# Fitting a nanobody to a fungal profilin

A methionine sits next to a proline in a loop of the target, a profilin from the Sordariales, with a helix on one side and a strand on the other. The binder is a nanobody directed at this patch.

Target sequence: MAYAKSFSARYADEKTILDQLNKIFPMSTGVAIIYQRGRFICSTPRELTREESSAIKAAIKANHYDDDGL

Starting nanobody: QVQLVESGGGLVQAGGSLRLSCAASGRTSSSTGMGWFRQAPGKEREFVAVVLWSTGSTDYAHSVKGRFTISRDNAKNTVYLQMNSLKPEDTAVYYCAVRAFLRGVLNWFYWGQGTQVTVSS

Predicted starting complex, target first:
């Protein structure tokens, strides 16, 4: 059974999300990232916790500001 | 396209130590990390340890924490598994594997042939 969570791709790149998912699921199979309609849709072997989802959002935000974009 | 060669296995007394090596060759640009798995006769292959490239983070199976250490030699595309305080329960074929992100999927796509570790009581 797979679980899905999406994140806006507006200021995020795939690598930022990939690095976080690899950290959360360092040994698991069943992890995938699909780009659709301006969002990254993450397939995972279990539901992401609130803390894990927040860490991904924080990593996206941190990478955006470090780029001197806004 | 990626070849993995394990070495360092052997026969050792309980309480002893071994160091496994895994040399990777070929193109690994999609690689996200490397790790070790093991399989005892009649049992399913189980995760042992992983090191992730982007963060340097490591993780271990609960049964080996505090006894086993995974490390990387960036200059040689080699990972090591230092196995201390070995127990008979650690007897298995140990496999090196490469974790990669290919066609949207994060998985263990490349595997070595395995090296036997036997721990006698």
């Amino acid at each position: 059974m797979a679980y899905a969570k999406s994140f806006s791709a507006r200021y995020a790149d795939e690598k930022t999300i990939l690095d976080q998912l690899n950290k959360i699921f360092p040994m698991s199979t069943g992890v995938a990232i699909i780009y659709q309609r301006g969002r990254f849709i993450c397939s995972t072997p279990r539901e992401l916790t609130r803390e894990e989802s927040s860490a991904i959002k924080a990593a996206i935000k941190a990478n955006h500001y470090d780029d001197d974009g806004l | 396209q990626v070849q993995l060669v394990e070495s360092g296995g052997g026969l050792v007394q309980a309480g002893g130590s071994l160091r496994l090596s895994c040399a990777a060759s070929g193109r690994t640009s999609s690689s996200t990390g490397m790790g070790w798995f093991r399989q005892a006769p009649g049992k399913e292959r189980e995760f042992v340890a992983v090191v992730l490239w982007s963060t340097g983070s490591t993780d271990y199976a609960h049964s080996v924490k505090g006894r086993f250490t995974i490390s990387r030699d960036n200059a040689k595309n080699t990972v090591y598994l230092q196995m201390n305080s070995l127990k008979p329960e650690d007897t298995a074929v140990y496999y090196c594997a490469v974790r990669a992100f290919l066609r949207g999927v994060l998985n263990w796509f490349y595997w070595g042939q395995g090296t036997q570790v036997t721990v006698s009581s």

Residues are numbered sequentially along each chain, without an antibody numbering scheme. All structures and binding outcomes here come from computation, not measurement.

On the target, the helix presents E14, L18, D19, N22 and K23, the loop runs from F25 to T29, and the strand supplies V31 and I33. Every edit is to the nanobody. Each mutant is compared with the parent sequence, meaning the best design up to that point.

## 1. T32W and F101W

T32 in CDR1 hydrogen bonds to the target's N22, while F101 in CDR3 rests against target E14, L18 and I33. With tryptophan at both positions, the mutant is predicted to bind far worse. No reliable binding arrangement emerges. Either large ring could crowd the helix, and the pair cannot be separated.

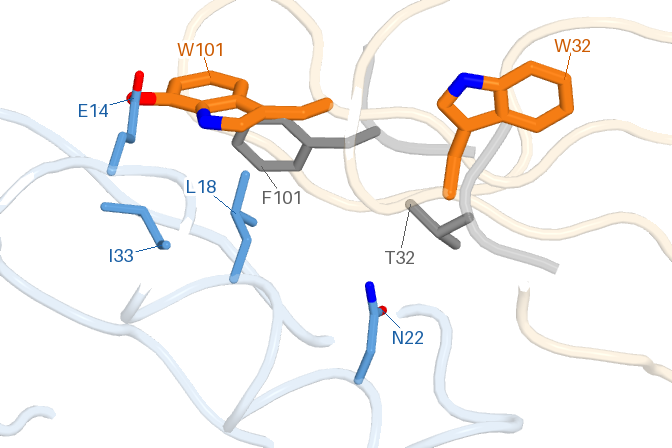
F101W and T32W near target E14, L18, N22 and I33, with old side chains gray, new ones orange and target residues blue. In every panel, a dashed line is a polar contact in that particular model; the discussion ignores those that don't recur across predictions.

## 2. T55D

T55 in CDR2 has no lasting contact with the target. Aspartate here is predicted to stabilize the complex. D55 forms a salt bridge with target K23, and this charge pairing probably explains the gain. Nearby, binder L52 now also reaches K23, and S54 trades its hydrogen bond to target D19 for simple contact. T55D joins the parent sequence.

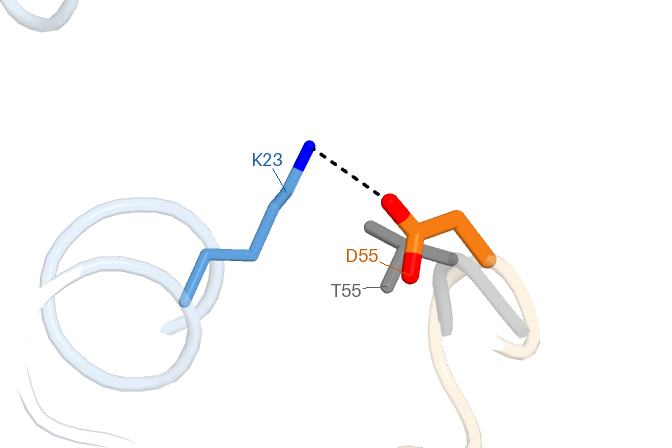
T55D beside target K23.

## 3. L52F and N107D

L52 in CDR2 lies against target N22 and K23, and N107 in CDR3 meets target T29. Together the edits are predicted to destabilize the complex severely. Both new residues keep those partners, but binder V50 and D59 lose target P26, and D55 no longer lies against K23. The bulkier ring may displace CDR2, though this mutant alone cannot assign blame.

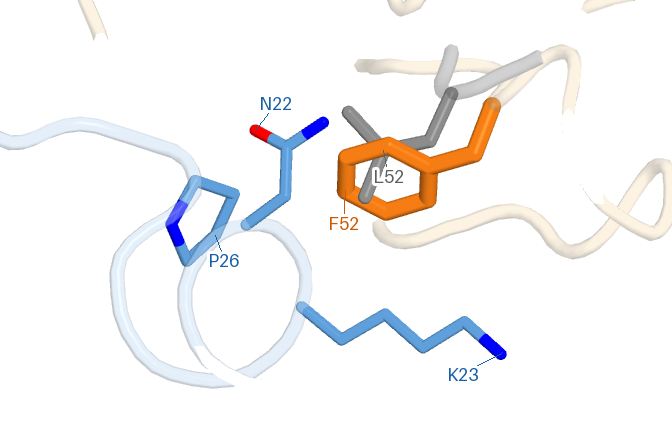
L52F among target N22, K23 and P26.

## 4. S30N

S30 in CDR1 makes no regular contact with the target. Predicted binding is essentially unchanged with asparagine, which also stays clear of it. Binder L52 picks up target P26 without evident benefit, and the parent sequence stands.

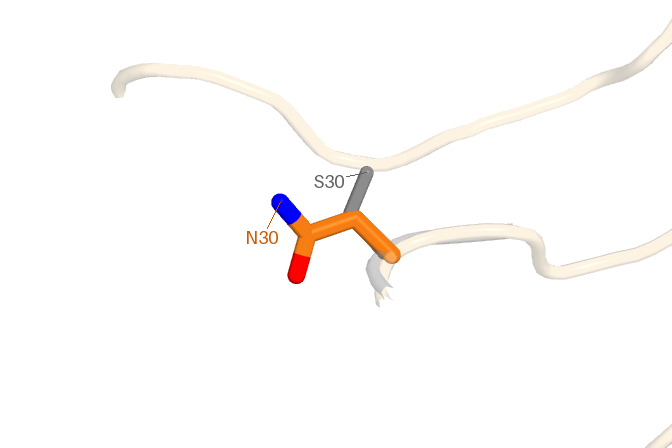
S30N, with no target residue close enough to draw.

## 5. T32S and F101G

These edits shrink T32, which bonds to target N22, and F101, which covers target E14, L18 and I33. The mutant is predicted to bind much worse, and its placement becomes uncertain. Serine keeps a hydroxyl whereas glycine removes the whole ring, so lost hydrophobic contact is the likelier, though unproven, cause.

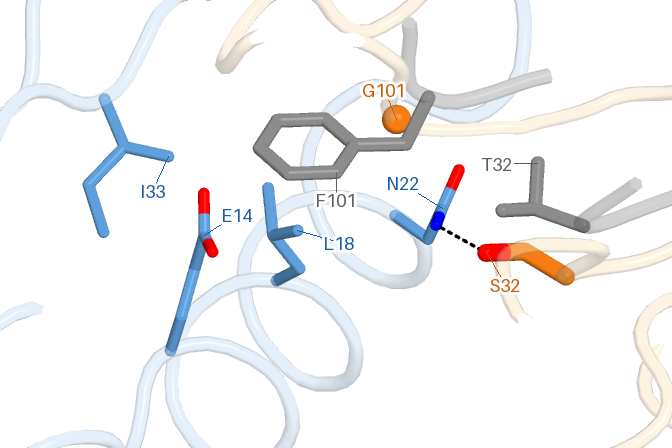
F101G and T32S near target E14, L18, N22 and I33.

## 6. V50I and G104L

V50 in CDR2 touches target P26, and G104 in CDR3 makes a backbone hydrogen bond with target I33. A large destabilization is predicted. Both contacts survive and L104 adds target I34, while binder R99 loses its packing against target M27. Extra bulk at either position might disturb the fit.

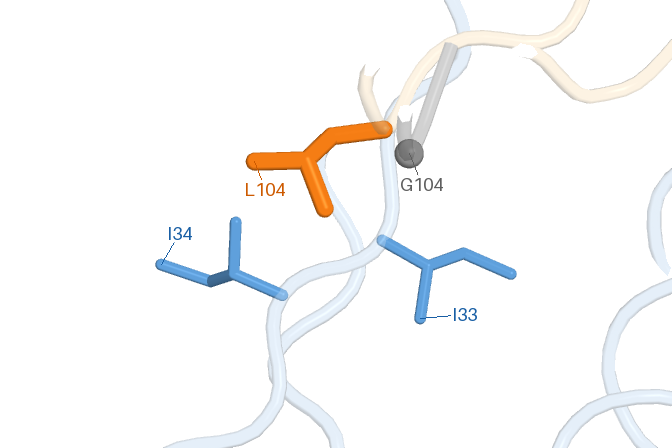
G104L alongside target I33 and I34.

## 7. L52M and G104S

Methionine replaces the leucine against target N22 and K23, and serine replaces the glycine paired with target I33. This combination is predicted to bind far worse, with no dependable docking. CDR3 may need glycine's backbone freedom, but the more flexible side chain at 52 could also be responsible.

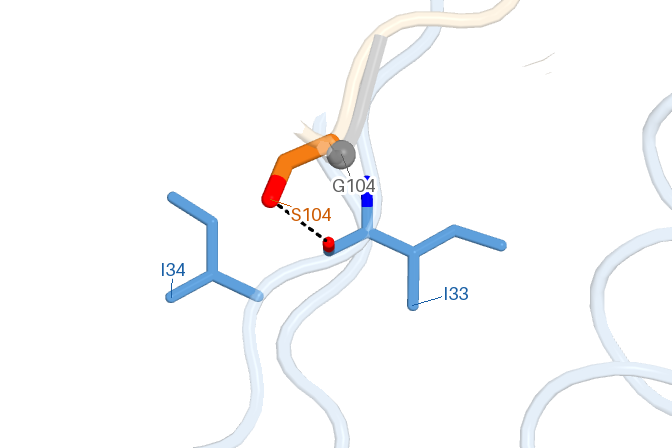
G104S next to target I33 and I34.

## 8. N107D

N107, which touches target T29, now changes alone. The mutant is predicted to bind better and becomes the parent sequence. D107 still touches T29, and D55 loses its packing against K23 while keeping the salt bridge, so the contacts do not explain the gain. The result does point to L52F as the trouble in mutant 3.

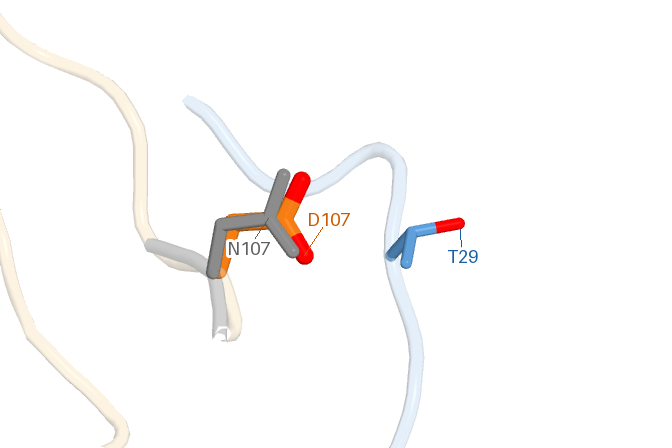
N107D beside target T29.

## 9. G104L and D107N

Leucine again replaces the glycine bonded to target I33, while D107, against target T29, reverts to asparagine. These edits are predicted to destabilize the complex greatly. The old contacts persist and L104 again reaches target I34. The reversion gives up the last gain, but G104L is common to this large loss and that of mutant 6, suggesting that a side chain here strains the loop.

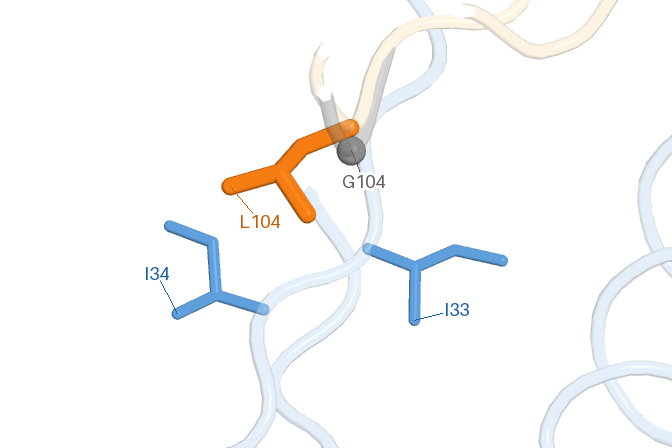
G104L against target I33 and I34.

## 10. L106H

L106 in CDR3 nestles among target L18, N22 and V31, and its backbone hydrogen bonds to V31. With histidine, the nanobody is predicted to bind much worse and finds no convincing position. A polar, rigid ring probably suits this largely hydrophobic niche between helix and strand poorly.

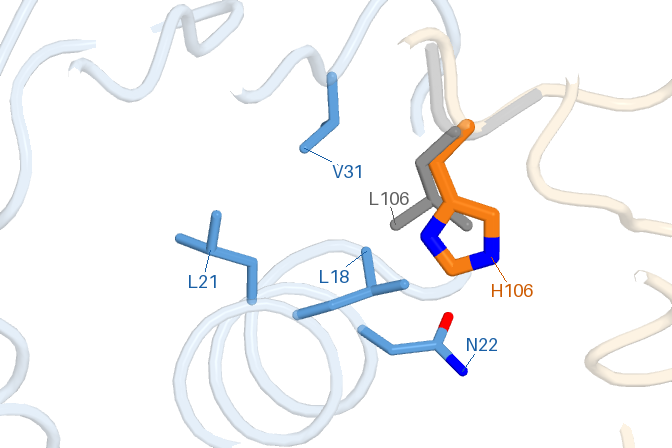
L106H amid target L18, L21, N22 and V31.

## 11. S54P

S54 in CDR2 leans on target D19. Proline leaves the predicted stability about where it was. It only grazes target K15 and D19, suggesting that serine's contact contributes little. The edit is not kept.

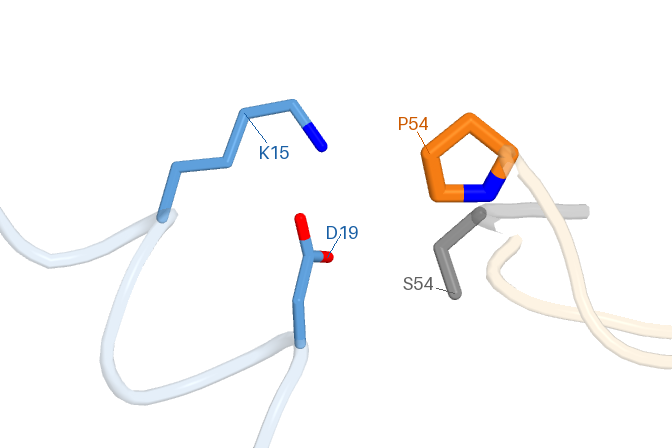
S54P near target K15 and D19.

## 12. D55S and L102I

D55 holds the salt bridge to target K23, whereas L102 in CDR3 has no persistent partner. The pair is predicted to bind far worse. S55 merely brushes K23, I102 stays off the target, and binder S54 loses target D19. The missing charge is the natural suspect, although isoleucine could alter the shape of CDR3.

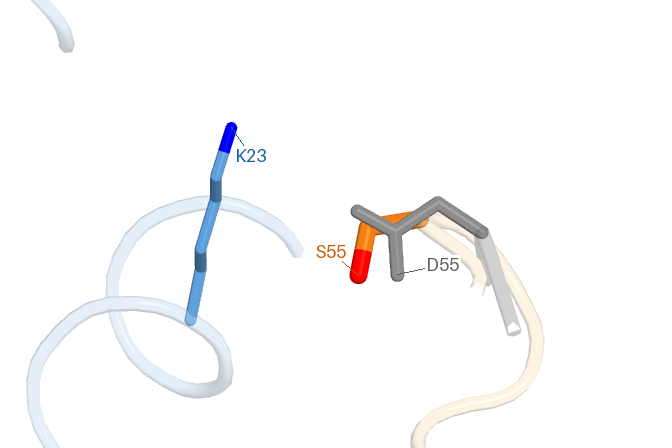
D55S facing target K23.

## 13. W108S

W108 in CDR3 lies against target M27 and hydrogen bonds to its backbone. Serine is predicted to destabilize the complex sharply, leaving no trustworthy model of the interface. So small a residue presumably can neither cover the methionine nor reach its backbone.

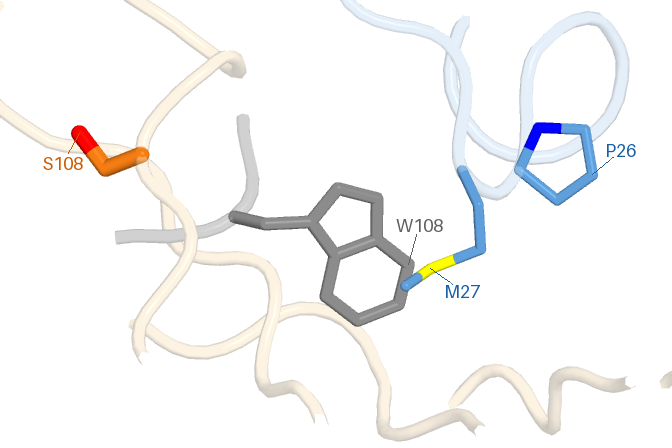
W108S by target P26 and M27.

## 14. W108I

The same tryptophan, which both covers and bonds to target M27, becomes isoleucine. This mutant is predicted to bind much worse. I108 touches M27 but cannot make the hydrogen bond, and binder V50 loses target P26. Hydrophobicity alone seems insufficient: the indole offers both a broad face and an NH donor.

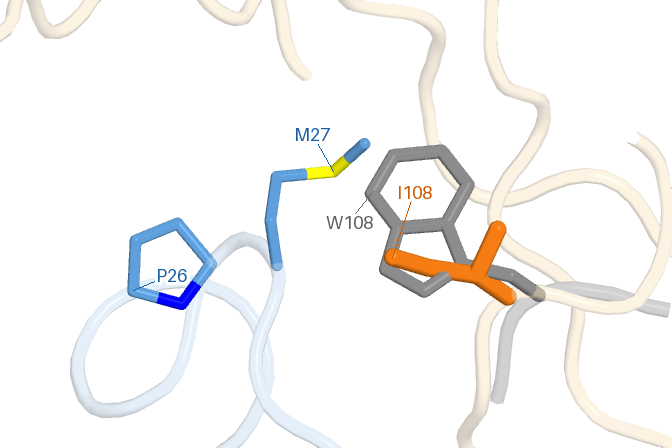
W108I by target P26 and M27.

## 15. W53L and D107N

W53 in CDR2 has no consistent target contact, and D107 touches target T29. The mutant is predicted to bind worse. L53 stays off the target, N107 keeps T29, and binder S54 loses target D19. Undoing N107D could account for the decline, so the effect of W53L remains unclear.

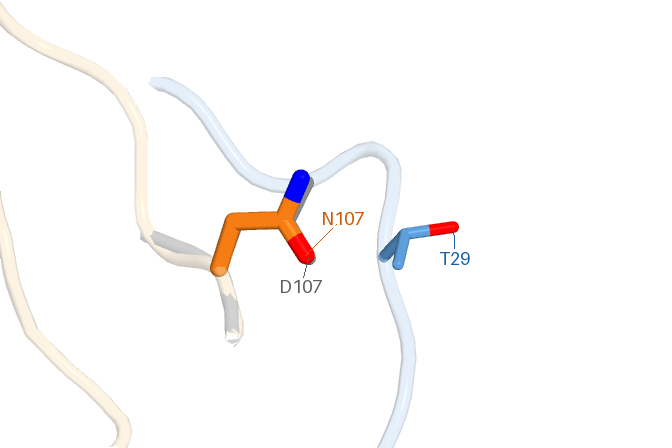
D107N beside target T29.

## 16. D55S

Here the aspartate paired with target K23 becomes serine with no accompanying edit. A large loss of stability is predicted. S55 no longer engages the target, and binder T32, L52 and S54 lose contacts with target N22, K23 and D19, respectively. As both serine and threonine trail aspartate, its charge probably helps hold CDR2 against the helix.

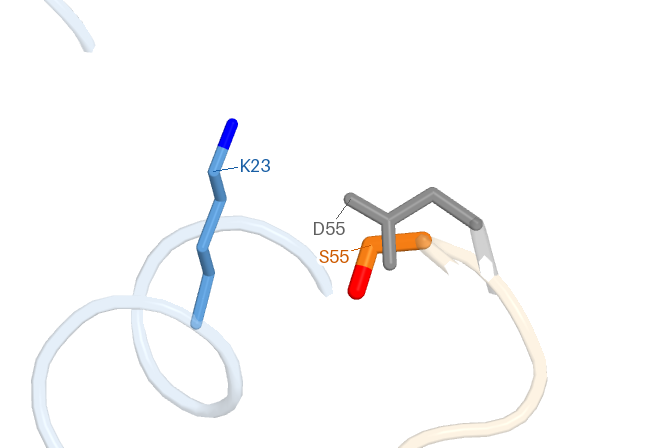
D55S opposite target K23.

## 17. R99M and F101N

R99 in CDR3 hydrogen bonds to target N22 and the backbone of F25, P26 and S28, and lies along P26 and M27. F101 covers target E14, L18 and I33. Replacing both, the mutant is predicted to bind far worse, with no credible docked structure. Methionine lacks arginine's donors and asparagine lacks phenylalanine's hydrophobic face; either loss might suffice.

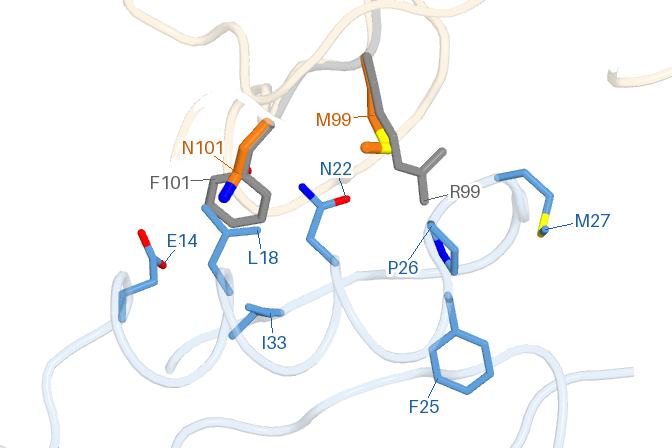
R99M and F101N laid onto the earlier design's pose, near target E14, L18, N22, F25, P26, M27 and I33.

## 18. S54V and D59E

In CDR2, S54 touches target D19 and D59 touches target P26. The edits are predicted to stabilize the complex, and both enter the parent sequence. V54 spans D19 and K23, while the longer E59 reaches P26 and M27. D55 now rests against K23 without the salt bridge, and T32 gives up a hydrogen bond to N22, retaining one through the backbone. Broader packing may outweigh these losses, but neither edit can be credited alone.

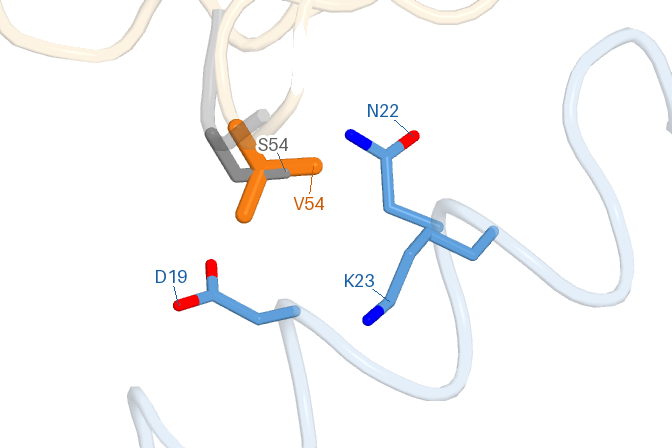
S54V near target D19, N22 and K23.

## 19. L52I

L52 now contacts target N22, K23 and P26. Its isomer isoleucine is predicted to bind about equally well. I52 keeps N22 and P26 but loses K23, so a similarly sized aliphatic side chain seems adequate. The parent sequence retains leucine.

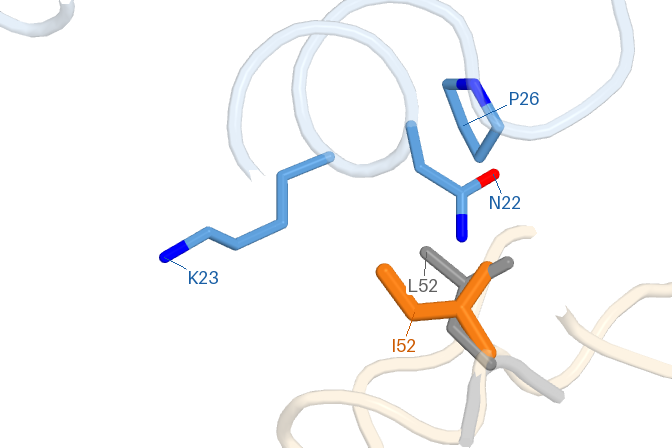
L52I among target N22, K23 and P26.

## The final design and what the target favors

The best design is mutant 18, carrying S54V, T55D, D59E and N107D. It is predicted to bind far better than the starting nanobody, with a confidently modelled interface.

Final sequence: QVQLVESGGGLVQAGGSLRLSCAASGRTSSSTGMGWFRQAPGKEREFVAVVLWVDGSTEYAHSVKGRFTISRDNAKNTVYLQMNSLKPEDTAVYYCAVRAFLRGVLDWFYWGQGTQVTVSS

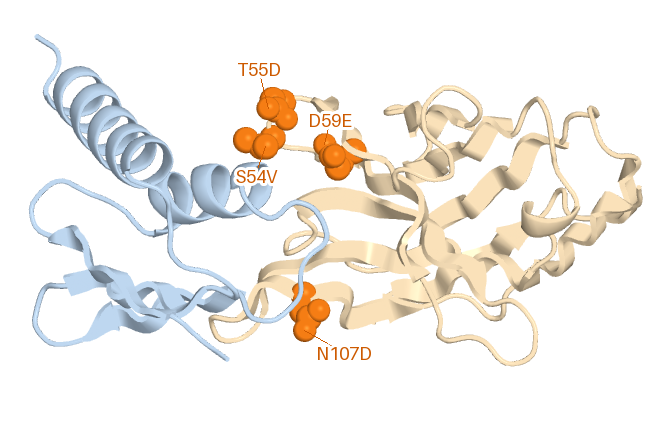
The whole final complex, with the target pale blue, the binder pale orange and side chains that differ from the start as orange spheres.

The predictions favor preserving the CDR3 core: tryptophan at 108 against target M27, and leucine at 106 between target L18 and V31. They also support arginine at 99 to bond with the target loop, phenylalanine at 101 over target L18 and I33, and glycine at 104 beside the strand, although these three were changed only alongside other edits.

Around that core, they favor aspartate at 55 near target K23, aspartate at 107 by target T29, and leucine or isoleucine at 52. Valine at 54 and glutamate at 59 are favored as a pair, extending contact with the helix and loop.

The changes to avoid, by these predictions, are a smaller residue at 108, a polar ring at 106, serine at 55 and, probably, an aromatic ring at 52 or any side chain at 104.